The target is a thioesterase domain-containing protein from Paracoccaceae.

Target sequence: MTDFGLPEIQDLKDQVCADWINRLDLKIILAEKTRAKFLWTATAELLRNVHDGEKIVSGQATMAVADTASFMTICGLNGRLRHCVTVDLSTNFMRPLFDGVIELEVTAIAAGRKTVTTRSDFKMQGSDKLAATATGVFMYLD

Starting nanobody, numbered sequentially along the chain: QVQLQESGGGLVQAGGSLRLSCAASGNRKDLDLVGWYRQAPGKEREFVAAIFRSGSAYYADSVKGRFTISRDNAKNTVYLQMNSLKPEDTAVYYCASDNLRYWGQGTQVTVSS

Computed backbone of the complex, before any changes:
Amino acid sequence: MTDFGLPEIQDLKDQVCADWINRLDLKIILAEKTRAKFLWTATAELLRNVHDGEKIVSGQATMAVADTASFMTICGLNGRLRHCVTVDLSTNFMRPLFDGVIELEVTAIAAGRKTVTTRSDFKMQGSDKLAATATGVFMYLD
Amino acid sequence: QVQLQESGGGLVQAGGSLRLSCAASGNRKDLDLVGWYRQAPGKEREFVAAIFRSGSAYYADSVKGRFTISRDNAKNTVYLQMNSLKPEDTAVYYCASDNLRYWGQGTQVTVSS
């Protein structure tokens, strides 16, 4: 049996990604053909100061999660580990993200022979408003 | 190693309620994210609800407002309260660990019209 489902996709983070990425608490909860949903728990160590003692999730952490989740989604789309590199990742930060549970949805909006374009949408759990969105372009290495 | 055991399934009429339990045992029973998934015959397994150790919960749109997930960390047990059940809810319900490596054996829920 060579099934490539949720456990296999989740394992990619531990098997392929850099050690510091493995400390990001990112968990896949749904994998469809061209769409995946994740829950990301942002801890206090990912916060940065803005003003008046206010703290928000850093943009670097958000971009790292978008990149990682896109890779996981792309492998799910292919039904196997398929190595790729990031060609472009463009992120819009529209509202702050805070520590707590963040909902992340990644969609493969274009998938060709050599490249895949993804969209990653972030929102705090319980909010109906997008906080950040990213568009990524990835190139297969095979 | 973690073992997960579901219980509480059964036959119920549409509009009725059931409460499922998922008991965790083994060496690493303080799991962070525990989820409920379900699979109807001939269909793909689908996400139902998940709960973090903190108690924060997340639901699929199809069950929001009708199902409530909760947990008792002292007993290493996660519960799924299912209200206003519909025939479409008929499935084998599985609980799974936060790494999706450990799954229970499943418990059958059948909702008759």

All structures and binding outcomes here are computed predictions, and none comes from an assay.

## Variant 1

The first swaps are Phe52→Trp/Arg101→Tyr. In the binder's CDR2, Phe52 rests against target Leu39 and Val101, while Arg101 in CDR3 forms salt bridges with target Asp11 and Asp14. Predicted affinity falls, so the starting sequence remains the working design. The variant has no reliable placement. Losing the charge pairs is a plausible cause, but the two swaps cannot be separated.

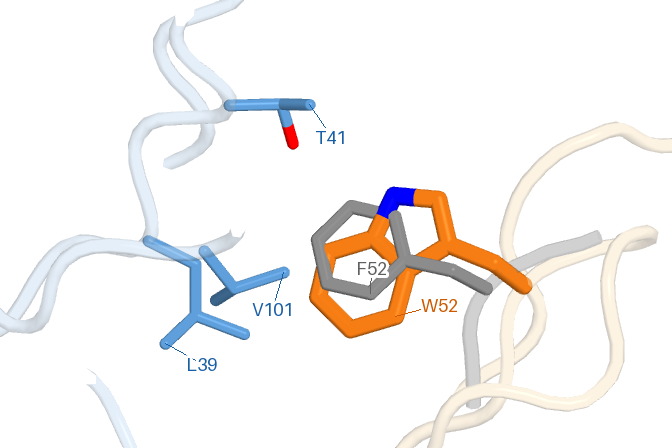
Phe52→Trp beside target Leu39, Thr41 and Val101, with the old side chain gray, the new one orange and target residues blue. Here and below, any dashes link polar atoms that lie close in one sampled model; the text counts only contacts that most of the models share.

## Variant 2

Phe52→Glu/Leu100→Glu replaces the ring on target Leu39 and Val101 and the CDR3 leucine on target Leu6 and Pro7. The modeling suggests looser binding than the working design's. No clear pose emerges, perhaps because burying carboxylates against nonpolar patches is costly.

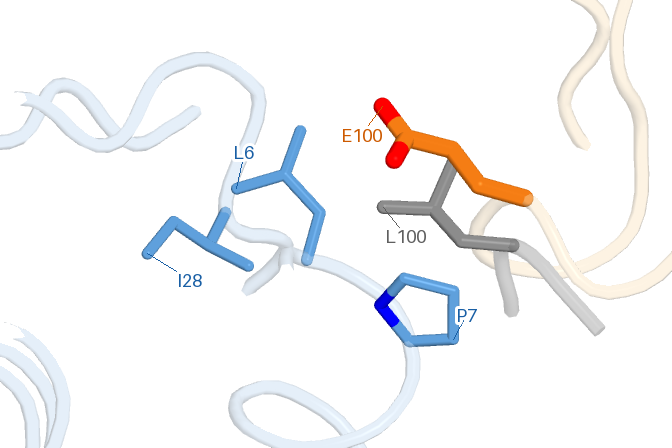
Leu100→Glu near target Leu6, Pro7 and Ile28.

## Variant 3

Phe52→Leu/Leu100→Phe exchanges the side chains covering those same two patches. This variant is predicted to bind about as well, and the working design stays. Leu52 reaches only target Val101, Phe100 meets target Pro7, Gln10 and Ile28, and binder Arg101 loses its bridge to Asp11. The gains and losses may roughly cancel.

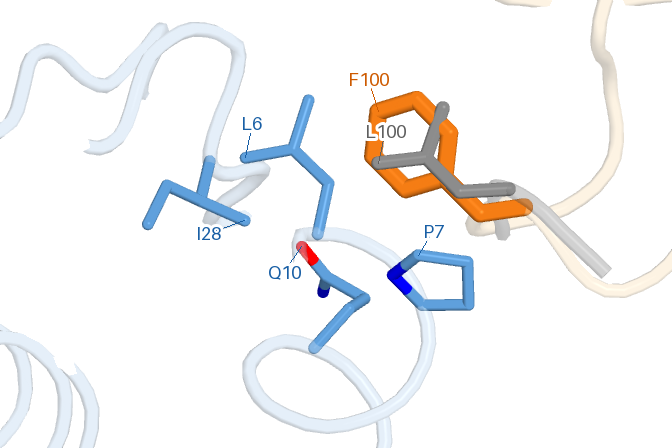
Leu100→Phe with target Leu6, Pro7, Gln10 and Ile28.

## Variant 4

Next is Tyr58→Asn/Asn99→Lys. CDR2's Tyr58 lies across target strand residues Ile29, Leu39 and Glu103, whereas CDR3's Asn99 only grazes target Pro7, Gln10 and Lys27. Introduced into the working design, the pair weakens predicted binding. The pose is uncertain, but asparagine probably cannot cover the surface the ring did, and lysine may repel Lys27.

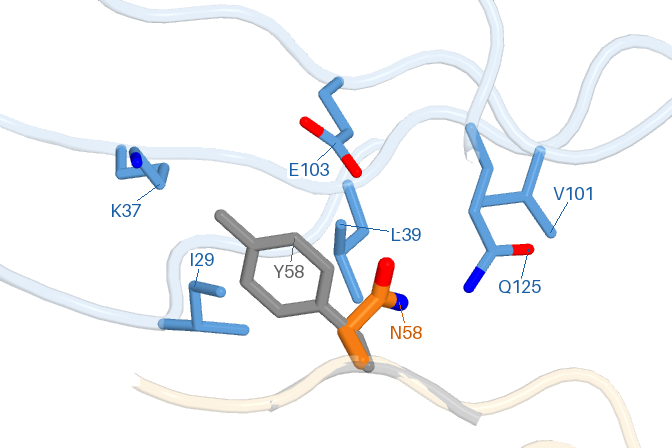
Tyr58→Asn overlaid on the earlier pose, near target Ile29, Leu39 and Glu103.

## Variant 5

Leu33→Asp/Arg101→Lys changes a CDR1 leucine lying against target Lys27 and the arginine paired with target Asp11 and Asp14. Compared with the working design, this is by far the stronger predicted binder, and both swaps carry forward.

Asp33 keeps the Lys27 contact and adds a salt bridge, while Lys101 has no steady partner. Binder Asn99 gains a hydrogen bond to Lys27, framework Tyr37 gains one to the target's Ile28 backbone, and Phe52 reaches target Thr41. Binder Asp32 no longer sits beside the like charge of target Asp25, though Leu100 leaves Pro7. Pairing an acid with Lys27 seems the likeliest driver, but neither swap is tested alone.

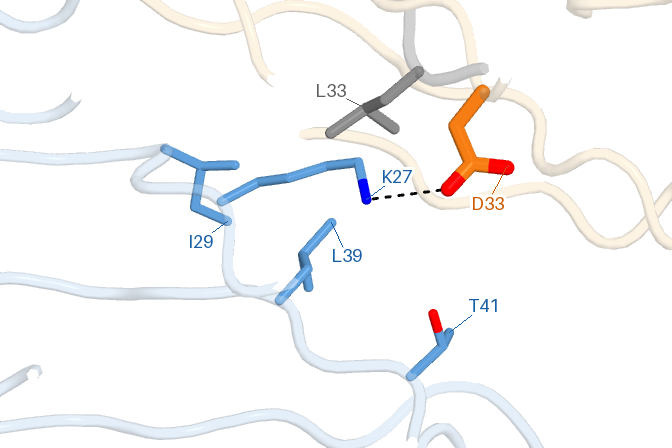
Leu33→Asp with target Lys27, Ile29, Leu39 and Thr41.

## Variant 6

In Arg53→Asn/Tyr58→Thr, the CDR2 arginine only brushes target Asp25, while the tyrosine covers target Ile29, Leu39, Glu103 and Gln125. The result is a large loss of predicted affinity. There is no dependable pose to inspect, though removing the broad ring is the more obvious suspect.

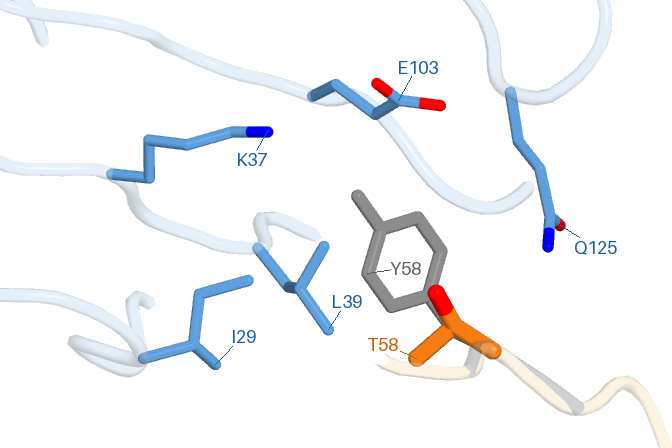
Tyr58→Thr overlaid on the earlier pose, near target Leu39, Glu103 and Gln125.

## Variant 7

Phe52→Met/Leu100→Gln alters the ring on target Leu39, Thr41 and Val101 and the leucine now touching target Gln10. Modeling points to much looser binding. The binder's placement is unresolved; flexible methionine may fit less snugly than a ring, and glutamine gives up nonpolar surface.

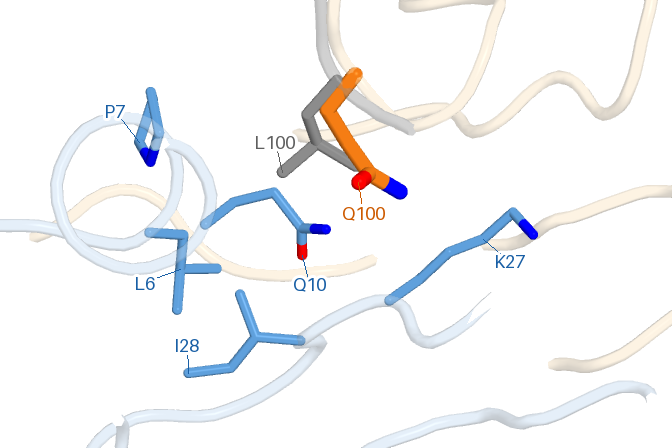
Leu100→Gln near target Leu6, Pro7 and Gln10.

## Variant 8

Tyr58→Asp/Asn99→Tyr replaces the ring over target Leu39 and Glu103 and the amide bonded to target Lys27. The variant is predicted to bind far worse. It docks differently, with Tyr99 against another target patch that includes Arg95, Pro96 and Phe98. Asp58 sits near target Glu103, where repulsion probably compounds the lost packing.

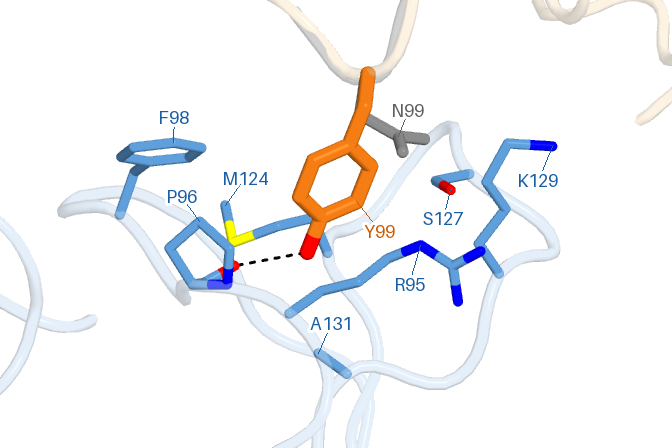
Asn99→Tyr near target Arg95, Pro96 and Phe98, with the earlier binder overlaid on the variant's pose.

## Variant 9

Ser56→Gly/Ala57→Gly trims two CDR2 residues: Ser56 skims target Val101, and Ala57 hydrogen-bonds through its backbone to target Gln125. In the working design, these swaps sharply weaken computed binding. No pose is trustworthy. Glycine can still make backbone bonds, so the cause may be a floppier loop.

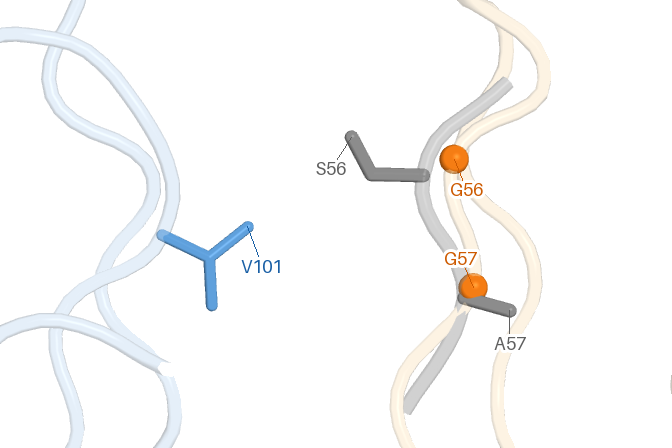
Ser56→Gly/Ala57→Gly beside target Val101.

## Variant 10

Asp33→His/Arg53→Lys changes the acid paired with target Lys27 and the arginine at the edge of target Asp25. Against the working design, this is much the weaker predicted binder. Its geometry is uncertain, but position 53 keeps its charge, so the lost salt bridge is the likelier explanation.

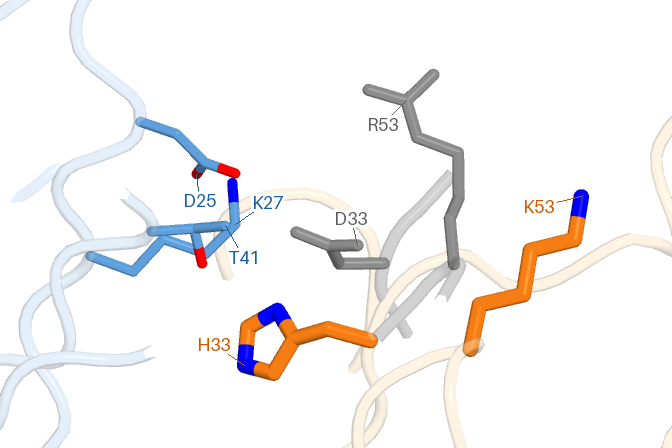
Asp33→His/Arg53→Lys with target Asp25, Lys27 and Thr41.

## Variant 11

Phe52→His/Ala57→Tyr alters the ring on target Leu39, Thr41 and Val101 and the alanine bonded to target Gln125. Predicted affinity drops steeply, with no settled pose. Histidine may be too small and polar for this patch, or tyrosine may crowd the loop.

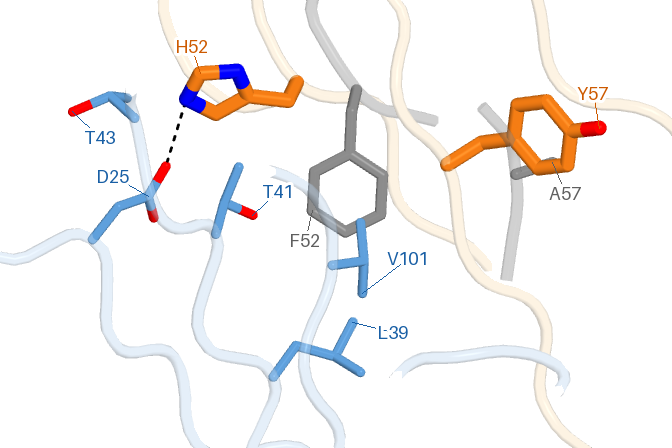
Phe52→His/Ala57→Tyr near target Leu39, Thr41 and Val101.

## Variant 12

Ser56→Lys/Tyr58→Glu puts charges where serine grazes target Val101 and tyrosine covers target Leu39 and Glu103. The modeled complex suggests far looser binding. The binder shifts, Lys56 finds no lasting partner, and Glu58 lies near target Glu103. As with Asp58, like charges probably add to the cost of losing the ring.

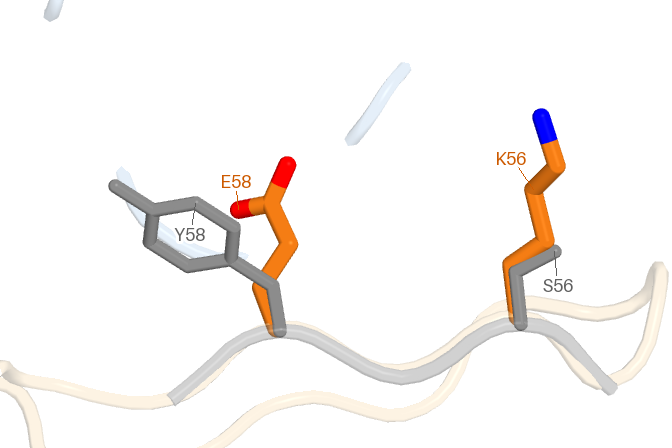
Ser56→Lys/Tyr58→Glu, with the earlier binder overlaid on the variant's pose.

## Variant 13

Phe52→Glu/Asn99→Ile replaces the ring on the target's Leu39 patch and the amide bonded to target Lys27. This variant is expected to bind much worse. It cannot be placed reliably, but both swaps look mismatched: glutamate would face nonpolar residues, and isoleucine's side chain cannot hydrogen-bond.

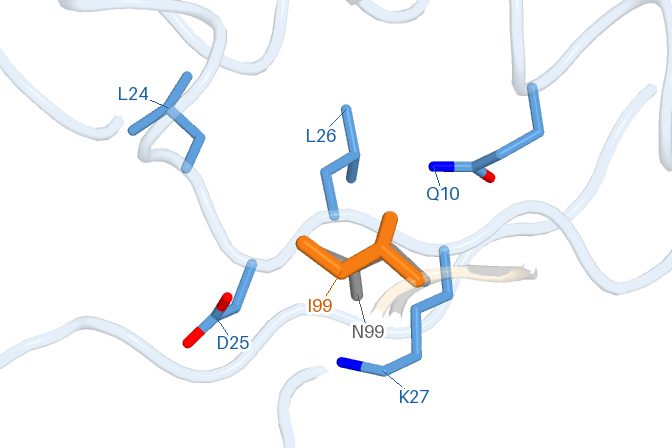
Asn99→Ile overlaid on the earlier pose, near target Gln10, Asp25 and Lys27.

## Variant 14

Arg53→Leu/Asn99→Leu changes a glancing contact with target Asp25 and the same bond to Lys27. Built into the working design, the pair greatly loosens predicted binding. Without a clear pose, the best guess is that these charged target residues prefer polar neighbors.

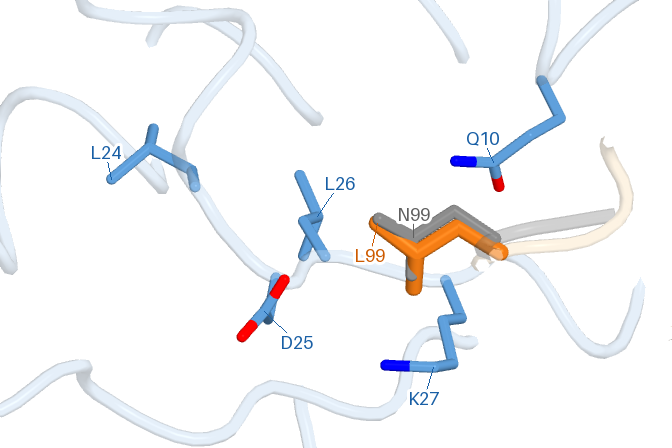
Asn99→Leu overlaid on the earlier pose, near target Gln10, Asp25 and Lys27.

## Variant 15

Phe52→Trp/Leu100→Met enlarges the ring on target Leu39, Thr41 and Val101 and lengthens the side chain on target Gln10. This is the stronger predicted binder, and it becomes the working design.

Trp52 retains the packing and adds a hydrogen bond to target Asp25, while Met100 spans target Leu6, Pro7 and Gln10. Binder Tyr37 loses its Leu6 and Ile28 contacts, and Asp33 stops packing against Lys27. An indole plausibly suits a nonpolar patch bordered by an acid. Variant 1 also had Trp52, so that loss may reflect Tyr101 or the different background.

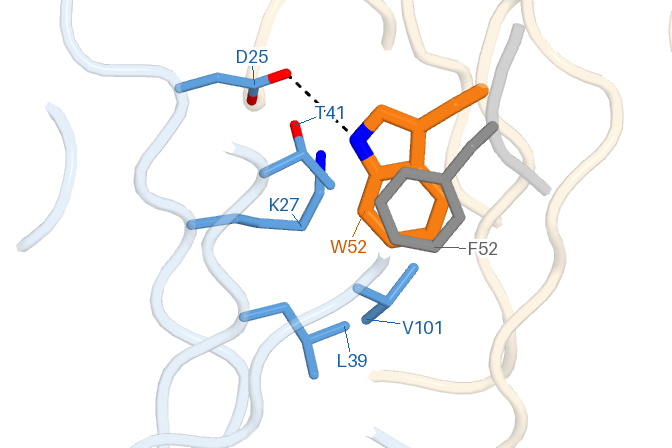
Phe52→Trp with target Asp25, Leu39, Thr41 and Val101.

## Variant 16

The swaps are Ser56→Tyr/Ala57→Glu/Asp98→Met/Met100→Leu. Beforehand, Ser56 skims target Val101, Ala57 bonds to target Gln125, CDR3's Asp98 has no steady contact, and Met100 covers target Leu6, Pro7 and Gln10. Predicted affinity rises, and all four swaps carry forward.

Tyr56 lies against target Thr41, Gly100 and Val101, hydrogen-bonding to the target's Asp99 and Gly100 backbone. Glu57 keeps the backbone bond, Met98 leans on target Lys27, and Leu100 covers Leu6 and Pro7. Binder Tyr58 leaves Ile29 but gains a hydrogen bond to target Glu103, while binder Asn99 loses its bonds to Asp25 and Lys27. Tyr56 and Met98 look like the main contributors, though neither is isolated.

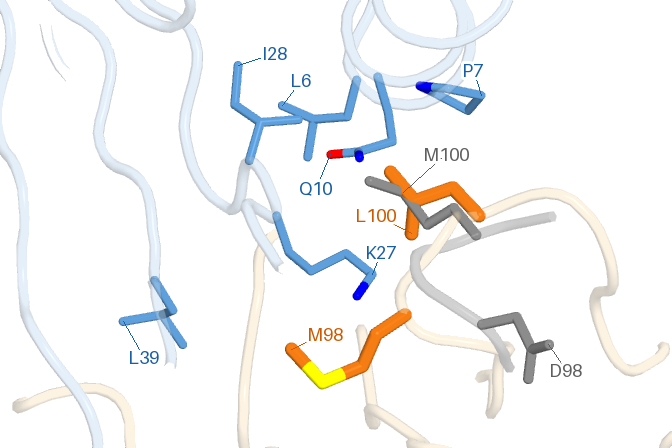
Asp98→Met/Met100→Leu near target Leu6, Pro7, Gln10 and Lys27.

## Variant 17

Next is Tyr58→Thr/Leu100→Ile. Tyr58 now hydrogen-bonds to target Lys37 and Glu103 and rests on Leu39, Glu103 and Gln125; Leu100 touches target Leu6 and Pro7. The modeled complex indicates much looser binding.

Thr58 still reaches Leu39 and bonds to Gln125, but misses Lys37 and Glu103. Ile100 shifts to target Pro7 and Gln10. Binder Trp52 and Tyr56 each lose a hydrogen bond, suggesting that Tyr58 helps seat the whole of CDR2.

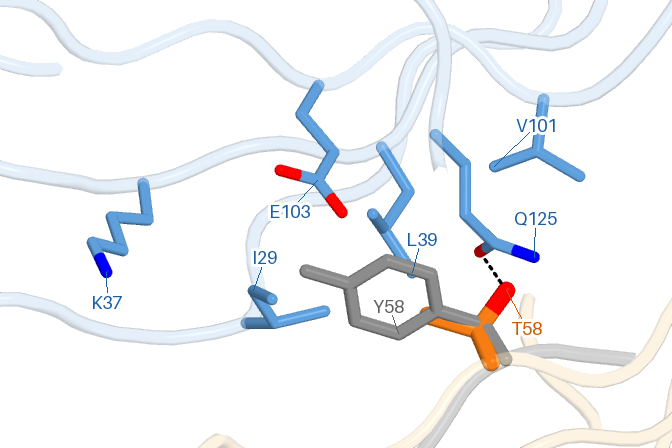
Tyr58→Thr with target Lys37, Leu39, Glu103 and Gln125.

## Variant 18

Tyr58→Asp/Leu100→Val shortens the same two side chains, at target Glu103 and at Leu6 and Pro7. The variant is predicted to bind far worse, and no convincing pose emerges. Trading the ring for an acid beside Glu103 is the likely cause, although valine may contribute.

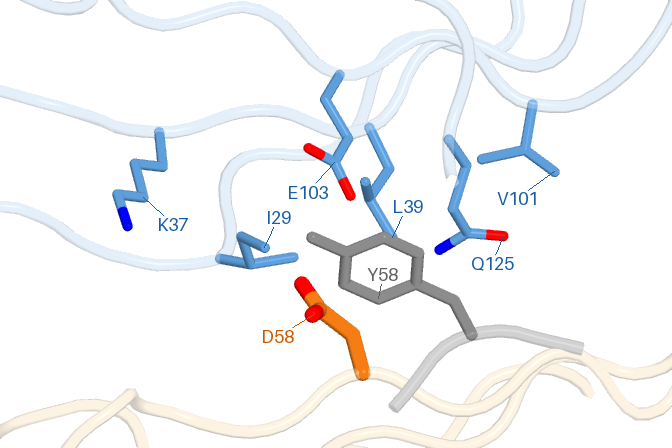
Tyr58→Asp with target Lys37, Leu39, Glu103 and Gln125.

## What this target wants

The best design is variant 16, predicted to bind far better than the start. Its net changes are Leu33→Asp/Phe52→Trp/Ser56→Tyr/Ala57→Glu/Asp98→Met/Arg101→Lys.

Final sequence: QVQLQESGGGLVQAGGSLRLSCAASGNRKDLDDVGWYRQAPGKEREFVAAIWRSGYEYYADSVKGRFTISRDNAKNTVYLQMNSLKPEDTAVYYCASMNLKYWGQGTQVTVSS

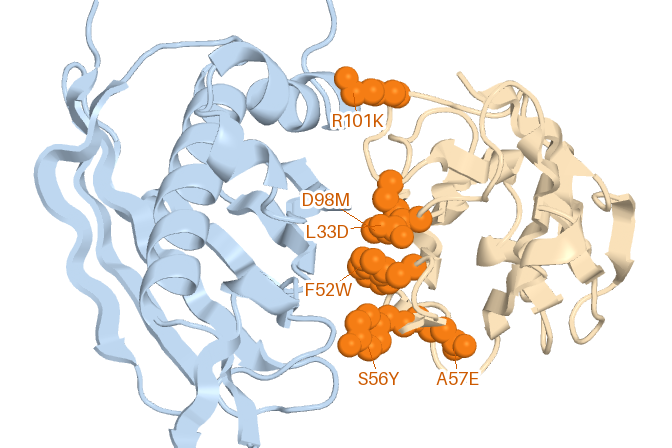
The whole final complex, with the target pale blue, the binder pale orange and side chains that differ from the start as orange spheres.

The predictions favor a CDR2 whose aromatic rings both pack and hydrogen-bond. In the confidently modeled final complex, Trp52, Tyr56 and Tyr58 cover the target surface around Leu39, Thr41 and Val101 and bond to its charged rim of Asp25, Asp99, Lys37 and Glu103. The backbone at binder position 57 holds target Gln125.

Nonpolar side chains are favored alongside them: framework Phe47 on target Ile29, Met98 on target Lys27, and Leu100 on target Leu6 and Pro7. A positive charge at binder position 101 pairs with target Asp14. Asp33 arrives with the large predicted gain, but in the final complex it lacks the Lys27 bridge and sits near target Asp25, so its lasting value is uncertain.

The predictions most consistently disfavor replacing Tyr58. They also argue against glutamate or histidine at binder position 52, polar residues at 100, paired glycines at 56 and 57, and replacing Asn99. Every variant combines swaps, so these preferences are inferred from the overall pattern.